The target is the quercetin 2,3-dioxygenase C-terminal cupin domain-containing protein from Chromobacteriaceae.

Target sequence: MNTDNVVALITPGPQRHLARFHIALGDPSLIYGQQDIASITFRREGNELALYHMALGISETRRIVLPGDEIQLQVDSKMLLIIVRAVSATHVLIDA

Starting antibody Fv, numbered sequentially along each chain: VH: QVQLQQSGAELVRPGASVTLSCKASGYTYPGFTIHWVKQTPVHGLEWIGTIIIDYGIAAYNQKFKGKAILTAGKSSSTAYMELRSLTSEDSAVYYCTGFERPIIYWGQGTLVTVSA VL: DVVMTQTPLSLPVSLGDQASISCRSSQSLVTINGVSFVHWYLQKPGQSPNLLIYKASNRASGVPDRFSGSGSGTDFTLKISRVEAEDLGVYFCSQAQIAPMTFGGGTKLEIK

In silico complex, binder last:
Amino acid sequence: MNTDNVVALITPGPQRHLARFHIALGDPSLIYGQQDIASITFRREGNELALYHMALGISETRRIVLPGDEIQLQVDSKMLLIIVRAVSATHVLIDA
Amino acid sequence: QVQLQQSGAELVRPGASVTLSCKASGYTYPGFTIHWVKQTPVHGLEWIGTIIIDYGIAAYNQKFKGKAILTAGKSSSTAYMELRSLTSEDSAVYYCTGFERPIIYWGQGTLVTVSA
Amino acid sequence: DVVMTQTPLSLPVSLGDQASISCRSSQSLVTINGVSFVHWYLQKPGQSPNLLIYKASNRASGVPDRFSGSGSGTDFTLKISRVEAEDLGVYFCSQAQIAPMTFGGGTKLEIK
């Protein structure tokens, strides 16, 4: 797997065992589907933490998130669960 | 501003391969993605696949697996599409397109003509 | 695949007329935020497509306010309140929500 400039590589699947990721704010994390490569990016915007979800590299949504939030994202025909655990000045900790 | 500059028109023979390029300038998002779109009068606009230039990671429309191969040069900020085993059905205008919030950018298109 | 059915295929108008173009998806296109990733493009003769409307209802930068988009779920509409000569060309809807990305068949806006 090419990991240059990629902070996290997330493969949707059965959510019995979530992996933990420590992701730099502003860096995309890639989510693989069969016909899509989706991404998520967390950014601090003022006093808020924003999650940007990009589908098909062109369809972007934004929502404000907090520690403890559970987020479901569609990738192809599957749903990916993301749990926001903590945020610092430079990083976010998620389970996915 | 992002600009997408595509390579010039191609006249090629059946059975050959051709590689088209799309040079992207001015993007700042490391996840910047190039999509390839085929346009013919008969089938209209068809999405071929996508590649993230900085990571070289691609995904494909199932219809075009085996026909198209997407690659990228990160240092040159250029996406490439190889079209293999050309037939007359591959004659089309091919576009690259990409998104950097809030704009969807399009290249100028590359005409490929497959002729005996 | 999500099929985008676009009607009409041809829309003859006089300048100054209102025009309306429909796009219907074979599957509901609703995200958790209530957003539909349906985009509208205009392709003028000899040009690449240019974005008019993104996410069903948002005008792209520089697009006149006579263009409006509406709809959610399966039914999407592009309206032009007063057609001008620069509006002539082929209009495409697309969905970029569920891979593979798919396009409507196009609507040619032309003078009667």
């Amino acid at each position: 797997m090419n990991t240059d400039n990629v902070v996290a590589l997330i493969t949707p699947g059965p959510q019995r065992h979530l992996a933990r990721f420590h992701i730099a704010l502003g860096d995309p994390s890639l989510i693989y589907g069969q016909q899509d490569i989706a991404s998520i990016t967390f950014r601090r915007e003022g006093n808020e933490l924003a999650l940007y979800h990009m589908a098909l590299g062109i369809s972007e949504t934004r929502r404000i998130v907090l520690p403890g939030d559970e987020i479901q994202l569609q990738v192809d025909s599957k749903m990916l669960l993301i749990i926001v655990r903590a945020v610092s000045a430079t990083h976010v900790l998620i389970d996915a | 501003q992002v600009q997408l500059q595509q390579s010039g028109a191609e006249l090629v023979r059946p059975g050959a391969s051709v590689t088209l390029s799309c040079k992207a300038s001015g993007y700042t998002y490391p996840g910047f993605t190039i999509h390839w779109v085929k346009q013919t009068p008969v089938h209209g606009l068809e999405w071929i696949g996508t590649i993230i230039i900085d990571y070289g990671i691609a995904a494909y429309n199932q219809k075009f697996k085996g026909k198209a191969i997407l690659t990228a040069g990160k240092s040159s900020s250029t996406a490439y599409m190889e079209l293999r085993s050309l037939t007359s059905e591959d004659s089309a205008v091919y576009y690259c397109t990409g998104f950097e919030r809030p704009i969807i950018y399009w290249g100028q298109g590359t005409l490929v003509t497959v002729s005996a | 695949d999500v099929v985008m059915t676009q009607t009409p295929l041809s829309l003859p108008v006089s300048l100054g007329d209102q025009a309306s173009i429909s796009c219907r998806s074979s599957q509901s296109l609703v995200t958790i935020n209530g957003v539909s990733f349906v985009h509208w493009y205009l392709q003028k003769p000899g040009q690449s497509p240019n974005l008019l409307i993104y996410k069903a209802s948002n005008r792209a930068s520089g697009v006149p306010d006579r263009f409006s988009g509406s709809g959610s779920g399966t039914d999407f509409t592009l309206k032009i309140s007063r057609v001008e000569a620069e509006d002539l060309g082929v209009y495409f809807c697309s969905q970029a929500q569920i891979a593979p990305m798919t396009f409507g068949g196009g609507t040619k806006l032309e003078i009667k």

All structures and binding effects here are computed, and only experiments could confirm them.

The first variant combines H:Y55S and L:P100Y (H: and L: mark the antibody's heavy and light chains, and target residues have no prefix). H:Y55, in CDR-H2, rests against P28 and L30, while L:P100, in CDR-L3, grazes Q35. At a quick pass, the pair seems to hurt predicted binding badly. No reliable pose emerges. Serine may be too small to cover that nonpolar patch, or tyrosine may disturb a loop shaped by proline.

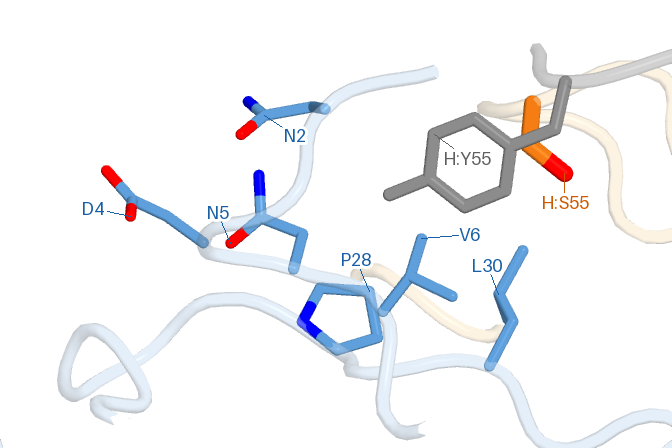
H:Y55S near P28 and L30, with the old side chain gray, the new one orange and target residues blue. These views use one predicted model apiece and draw its polar contacts as dashes; a bond that most other predictions lack is treated as absent in the text.

Next come H:Y29S and L:A99W. H:Y29, in CDR-H1, lies against P28 and hydrogen-bonds to S39 and T41, and L:A99, in CDR-L3, touches Q35. Honestly, this mutant looks like a wash in the model. The serine loses steady contact, while the tryptophan spreads across Q35, D36 and L56. Either the changes offset each other or neither matters much.

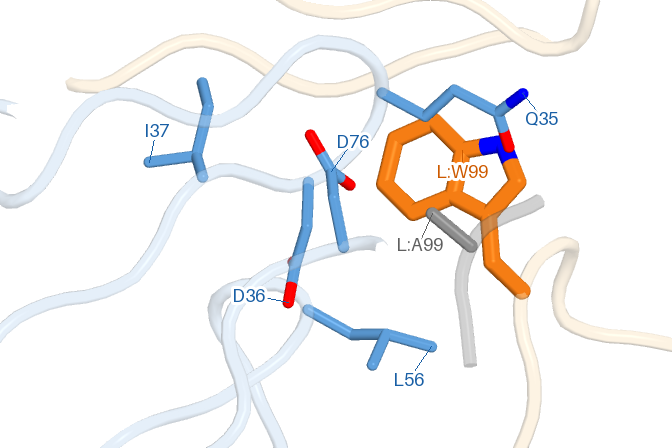
L:A99W beside Q35, D36 and L56.

H:Y29V replaces the same tyrosine on its own, testing its contacts with P28, S39 and T41. The variant's predicted affinity is maintained. Valine makes no lasting contact, although the light chain picks up R62 and S77. The tyrosine appears dispensable here, hydrogen bonds and all.

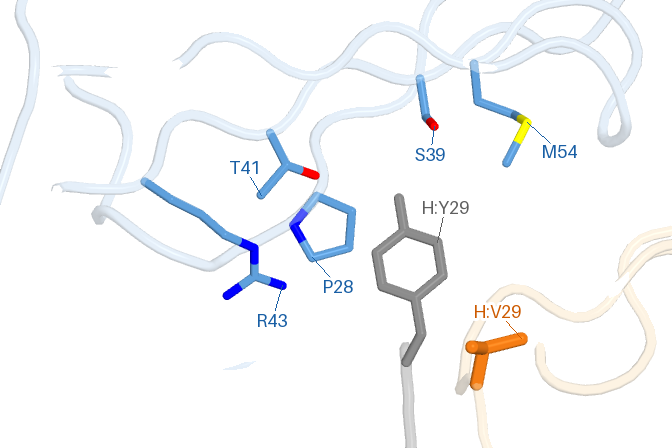
H:Y29V near P28, S39 and T41.

H:A59I and L:I98R enlarge a CDR-H2 alanine lying against Q35, D36 and I37 and put a charge on a CDR-L3 residue that brushes L56. On a quick look, the pair is predicted to be binding-neutral. Isoleucine meets the same residues as alanine, and arginine only skims L56 and Q74, so the added bulk seems to find little new surface.

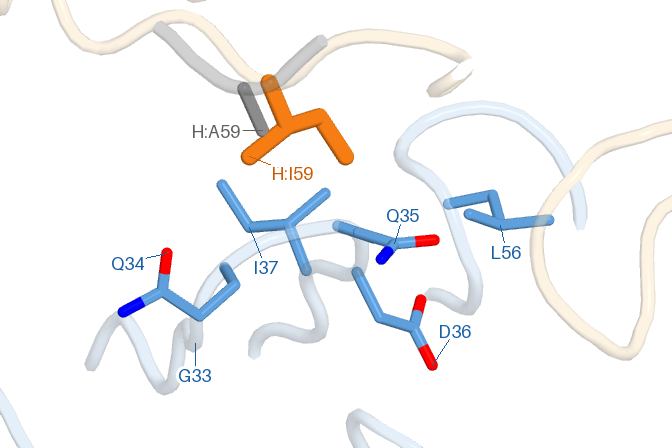
H:A59I beside Q35, D36 and I37.

H:F99H is paired with L:I98F. H:F99, in CDR-H3, sits against M54, I58 and E60, whereas L:I98 has only its light touch on L56. The mutant looks like a step backward in the prediction, and its pose is uncertain. A polar histidine may suit methionine and isoleucine poorly, though the new light-chain ring could also be responsible.

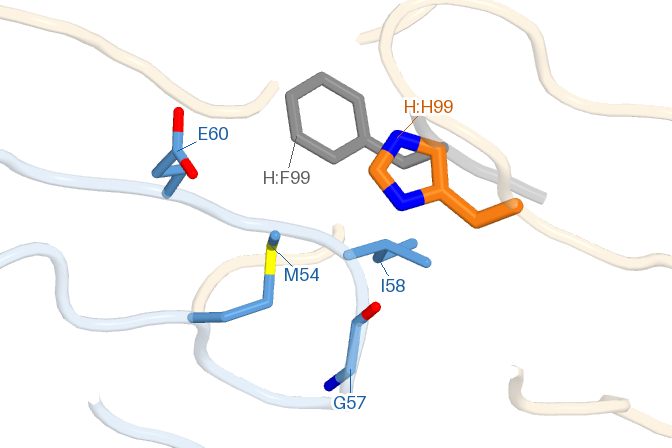
H:F99H near M54, I58 and E60.

The next substitutions are H:A58W, at a CDR-H2 position that grazes I37, and L:F37Y, at a CDR-L1 ring lying across S59, E60 and T61. Predicted affinity decreases. Tryptophan still hardly reaches I37, and tyrosine keeps S59 and T61 but loses E60. The added hydroxyl may shift the ring, or the tryptophan may be awkward to accommodate.

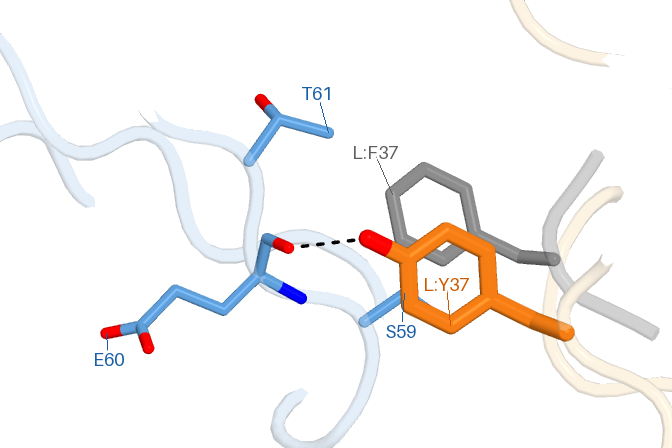
L:F37Y against S59, E60 and T61.

H:A58G trims that same alanine near I37, and H:R101L replaces a CDR-H3 arginine that touches Y52 and forms a salt bridge with E60, close to the like-charged R43. At first pass, this seems to hurt modelled binding severely, leaving no dependable pose. Losing the salt bridge may outweigh any relief from repulsion, but glycine could also loosen CDR-H2.

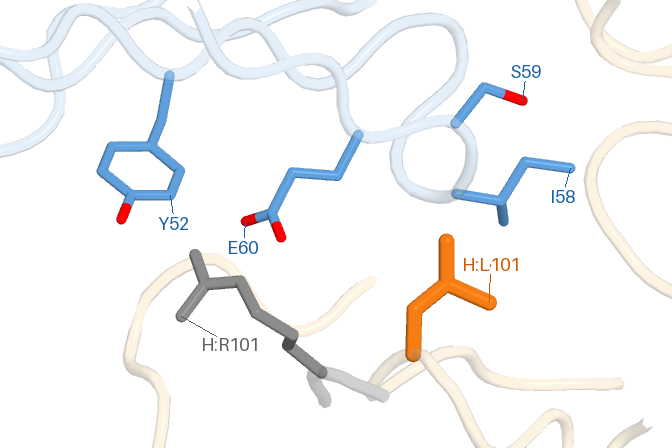
H:R101L near Y52 and E60.

H:G31F adds a ring where CDR-H1 only skims P28, and H:A59T changes the alanine against Q35, D36 and I37. Honestly, the mutant looks like an improvement in the model, and it becomes the working design. Phenylalanine covers P28, S29, L30 and S39. Threonine touches Q34 and Q35 and hydrogen-bonds to the Q35 backbone. Burying nonpolar surface around P28 and L30 is a plausible gain, though the two substitutions share the result.

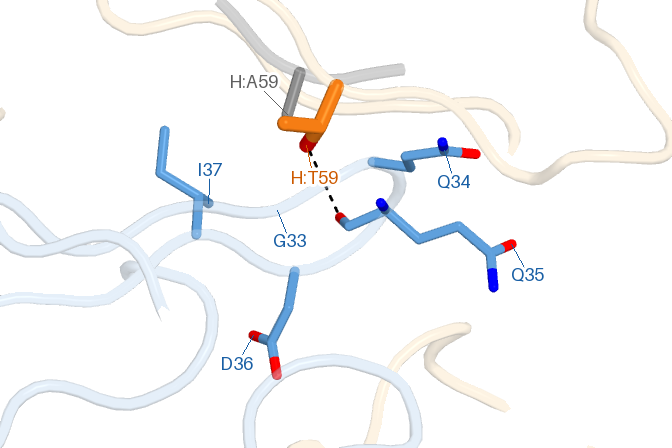
H:A59T beside Q34 and Q35.

L:N58E changes a CDR-L2 residue with no steady target contact. Predicted affinity increases, and the substitution joins the working design. The glutamate makes no steady contact either, but the nearby framework residue L:Y54 now rests on S59 and hydrogen-bonds to the backbone of I58 and E60. The benefit is probably indirect, and the contacts do not show how it arises.

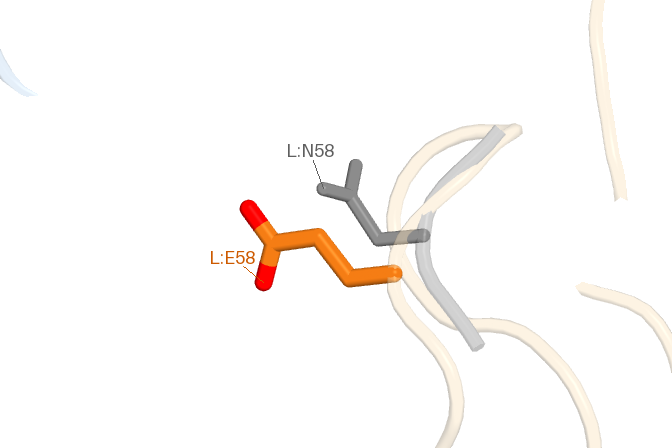
L:N58E, with no target residue close enough to draw.

H:F31S and L:Y54H alter both newly engaged rings. H:F31 now covers V6, P28, L30 and S39, and L:Y54 holds the I58 to E60 stretch. A quick assessment predicts weaker binding. Serine has no stable contact, and histidine merely brushes I58. Both side chains seem too short to do their predecessors' work, so the cost cannot be assigned to either.

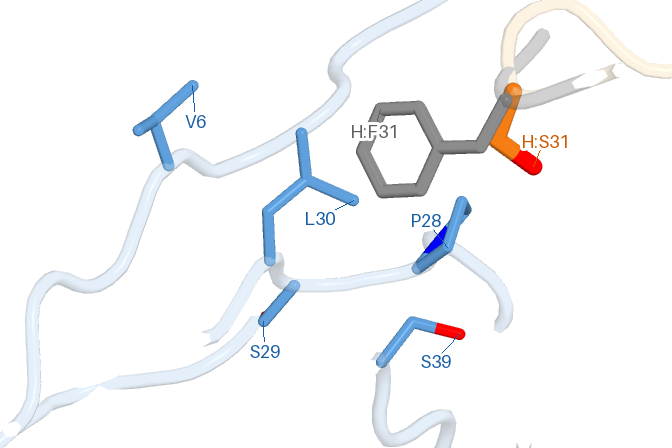
H:F31S near V6, P28, L30 and S39.

H:T59I replaces the threonine that touches Q34 and hydrogen-bonds to the Q35 backbone. The modelled result looks like a wash. Isoleucine trades those interactions for packing along Q35, D36 and I37. Since it also roughly matched alanine earlier, this position appears tolerant, which suggests that H:F31 supplied more of the earlier pair's gain. The working design keeps threonine.

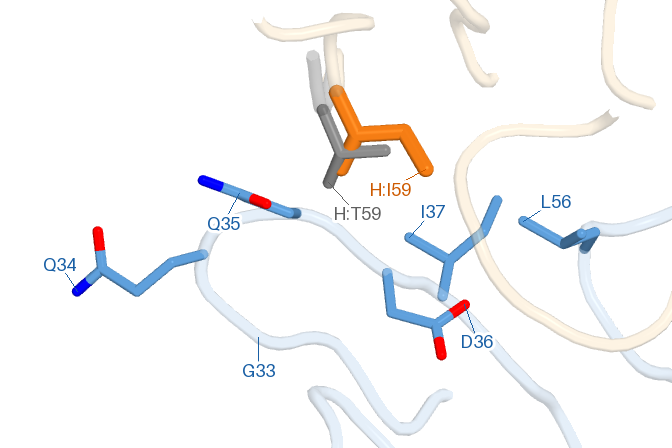
H:T59I along Q35, D36 and I37.

H:Y55R and H:I57R put two positive charges into CDR-H2. In the working design, H:Y55 has shifted onto N2 and V6, and H:I57 only grazes L30 and I37. The variant's computed affinity increases, and both arginines are carried forward. H:R55 forms a salt bridge with D4, lies against L30 and hydrogen-bonds to Y32, while H:R57 rests on Y32. Arginine probably suits this mixed surface because its long stem can pack while its charged tip reaches polar partners.

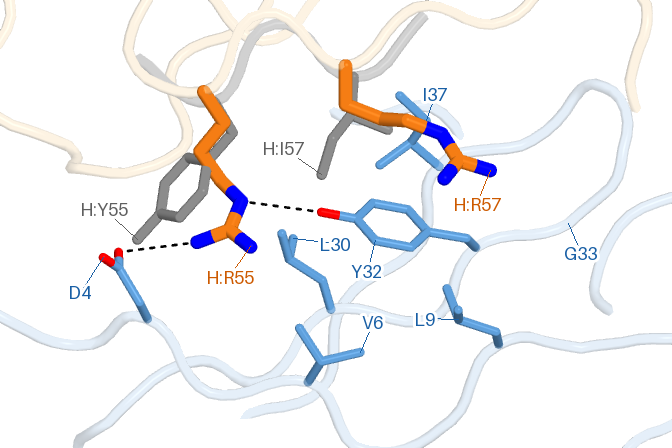
H:Y55R and H:I57R near D4, L30 and Y32.

L:I32Q makes a CDR-L1 residue polar. The isoleucine nestles among L51, T61, R63 and I71, and its backbone hydrogen-bonds to R63. At a quick pass, the change seems neutral for predicted binding. Glutamine hydrogen-bonds to R63 and the Q72 backbone, while neighboring L:N33 loses some contact with T61 and R62. Polar bonding apparently makes up for the lost packing, and isoleucine stays.

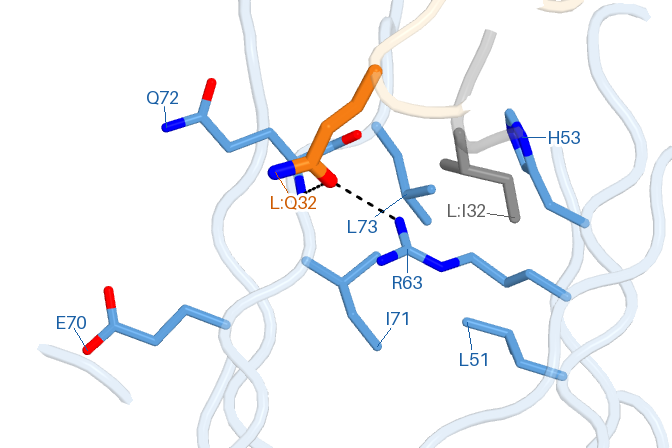
L:I32Q near R63 and Q72.

L:F37N comes with L:A96Y. L:F37 now spans A55, S59, E60 and T61, and the backbone of L:A96, in CDR-L3, hydrogen-bonds to S59. Frankly, the mutant looks like a large step backward in the model. Asparagine retains only S59, and L:I32 and L:N33 lose hydrogen bonds to R63 and T61. Tyrosine keeps the backbone bond and reaches I58. CDR-L1 seems to lose its seating, whether from the missing ring or from crowding by the new one.

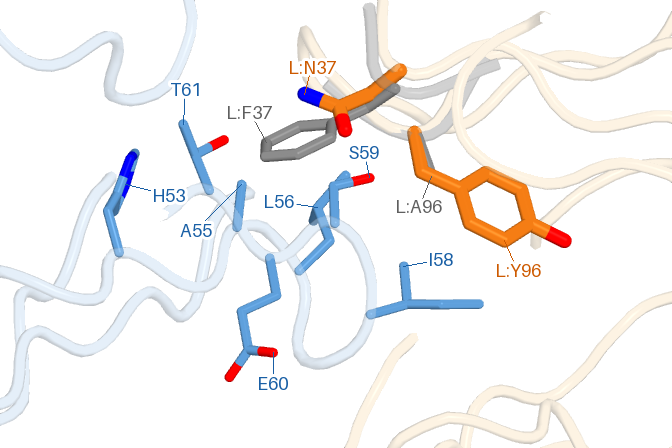
L:F37N and L:A96Y near I58, S59 and T61.

H:F31W enlarges the ring on P28 and L30, while H:F99L shrinks the side chain on M54 and I58. Predicted affinity falls. Both new residues touch the same partners as before, so the contacts do not explain the loss. Shape may matter at one or both sites, beyond simply being hydrophobic.

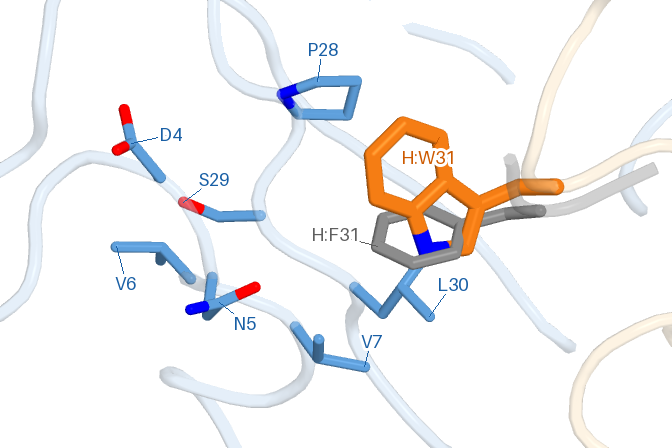
H:F31W beside P28 and L30.

H:R55Y restores tyrosine where arginine engages D4, L30 and Y32, and L:I32L rearranges the side chain among L51, T61, R63 and I71. On a quick reading, modelled binding suffers. Tyrosine only brushes N2, and leucine touches T61 and L73 without the backbone bond to R63. This fits a useful role for the D4 salt bridge, although the leucine may contribute to the loss.

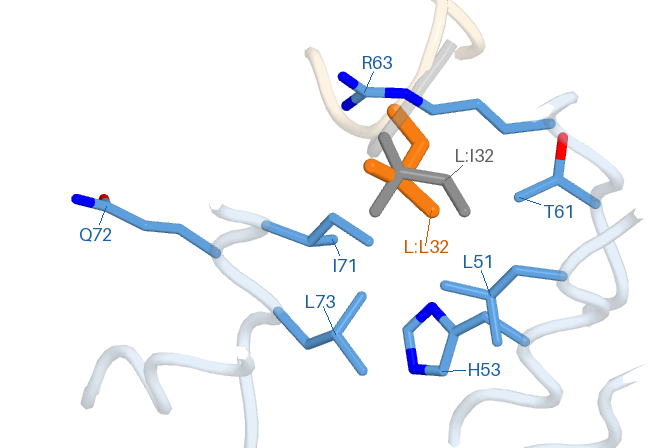
L:I32L near T61, R63 and L73.

H:F99Y adds a hydroxyl to the ring on M54 and I58, and L:I32V shortens the isoleucine lying between L51, T61, R63 and I71. This mutant looks like a setback in the prediction. Tyrosine keeps the packing and adds a hydrogen bond to E60, but valine touches only Q72, and L:N33 loses its bond to the R62 backbone. The new hydrogen bond may not repay the cost of burying a hydroxyl or of unsettling CDR-L1.

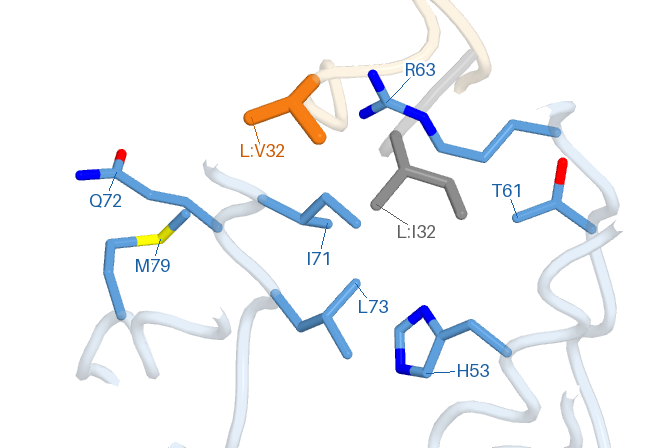
L:I32V near R63, I71 and Q72.

L:N33D and L:F37K introduce opposite charges into CDR-L1. L:N33 hydrogen-bonds to T61 and the R62 backbone, and L:F37 covers A55 and S59 through T61. The variant's expected affinity decreases. Lysine hydrogen-bonds to H53 and the S59 backbone but gives up E60, aspartate only skims T61 and R62, and L:I32 loses much of its hold. Aspartate lacks asparagine's side-chain hydrogen-bond donor and lysine lacks a flat face, and either could loosen the loop.

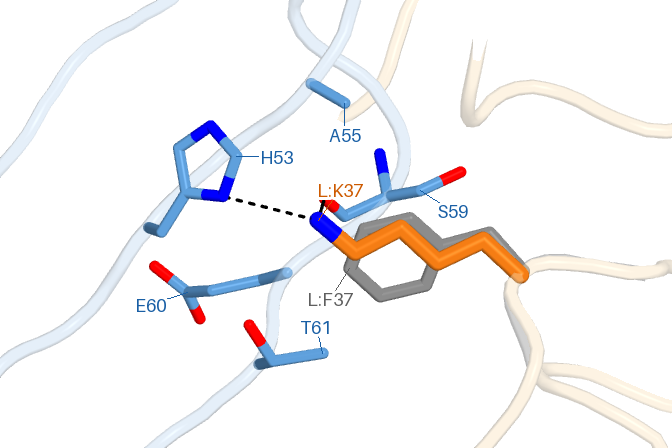
L:F37K near H53, A55, S59 and T61.

The best design overall carries H:G31F, H:Y55R, H:I57R, H:A59T and L:N58E. It has a confidently modelled interface and is predicted to bind far better than the starting antibody.

Final sequence: VH: QVQLQQSGAELVRPGASVTLSCKASGYTYPFFTIHWVKQTPVHGLEWIGTIIIDRGRATYNQKFKGKAILTAGKSSSTAYMELRSLTSEDSAVYYCTGFERPIIYWGQGTLVTVSA VL: DVVMTQTPLSLPVSLGDQASISCRSSQSLVTINGVSFVHWYLQKPGQSPNLLIYKASERASGVPDRFSGSGSGTDFTLKISRVEAEDLGVYFCSQAQIAPMTFGGGTKLEIK

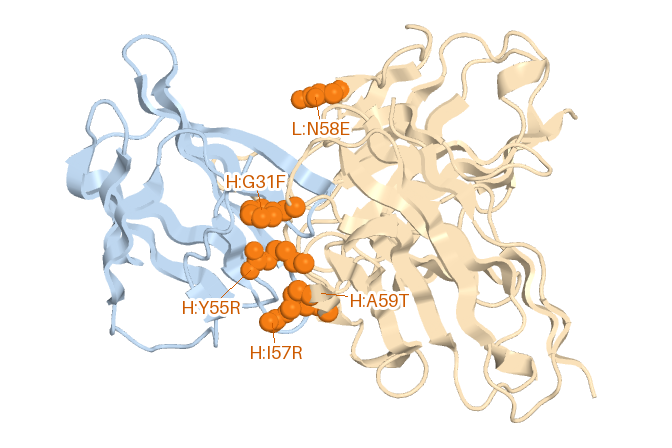
The final complex, with the target pale blue, the binder pale orange and side chains that differ from the start as orange spheres.

For this target, the predictions favor phenylalanine at three sites: H:F31 on P28 and L30, H:F99 on M54 and I58, and L:F37 across A55 and S59 to T61. Every variant replacing one of these rings is predicted to bind less well, even with tyrosine or tryptophan, although each also carries a second substitution.

Around the rings, the predictions favor long, positive side chains, with H:R55 reaching D4, H:R57 lying on Y32 and H:R101 pairing with E60. They also favor hydrogen bonds along the I58 to R63 stretch from L:Y54, L:N33 and the backbones of L:A96 and L:I32, with L:E58 apparently helping indirectly. Isoleucine or glutamine serves at L:32, and there is latitude at H:29 and H:59.

The changes to avoid, on this evidence, are small or polar replacements for the packing rings, removal of the arginines that meet target carboxylates, and substitutions that pull CDR-L1 away from T61 to R63.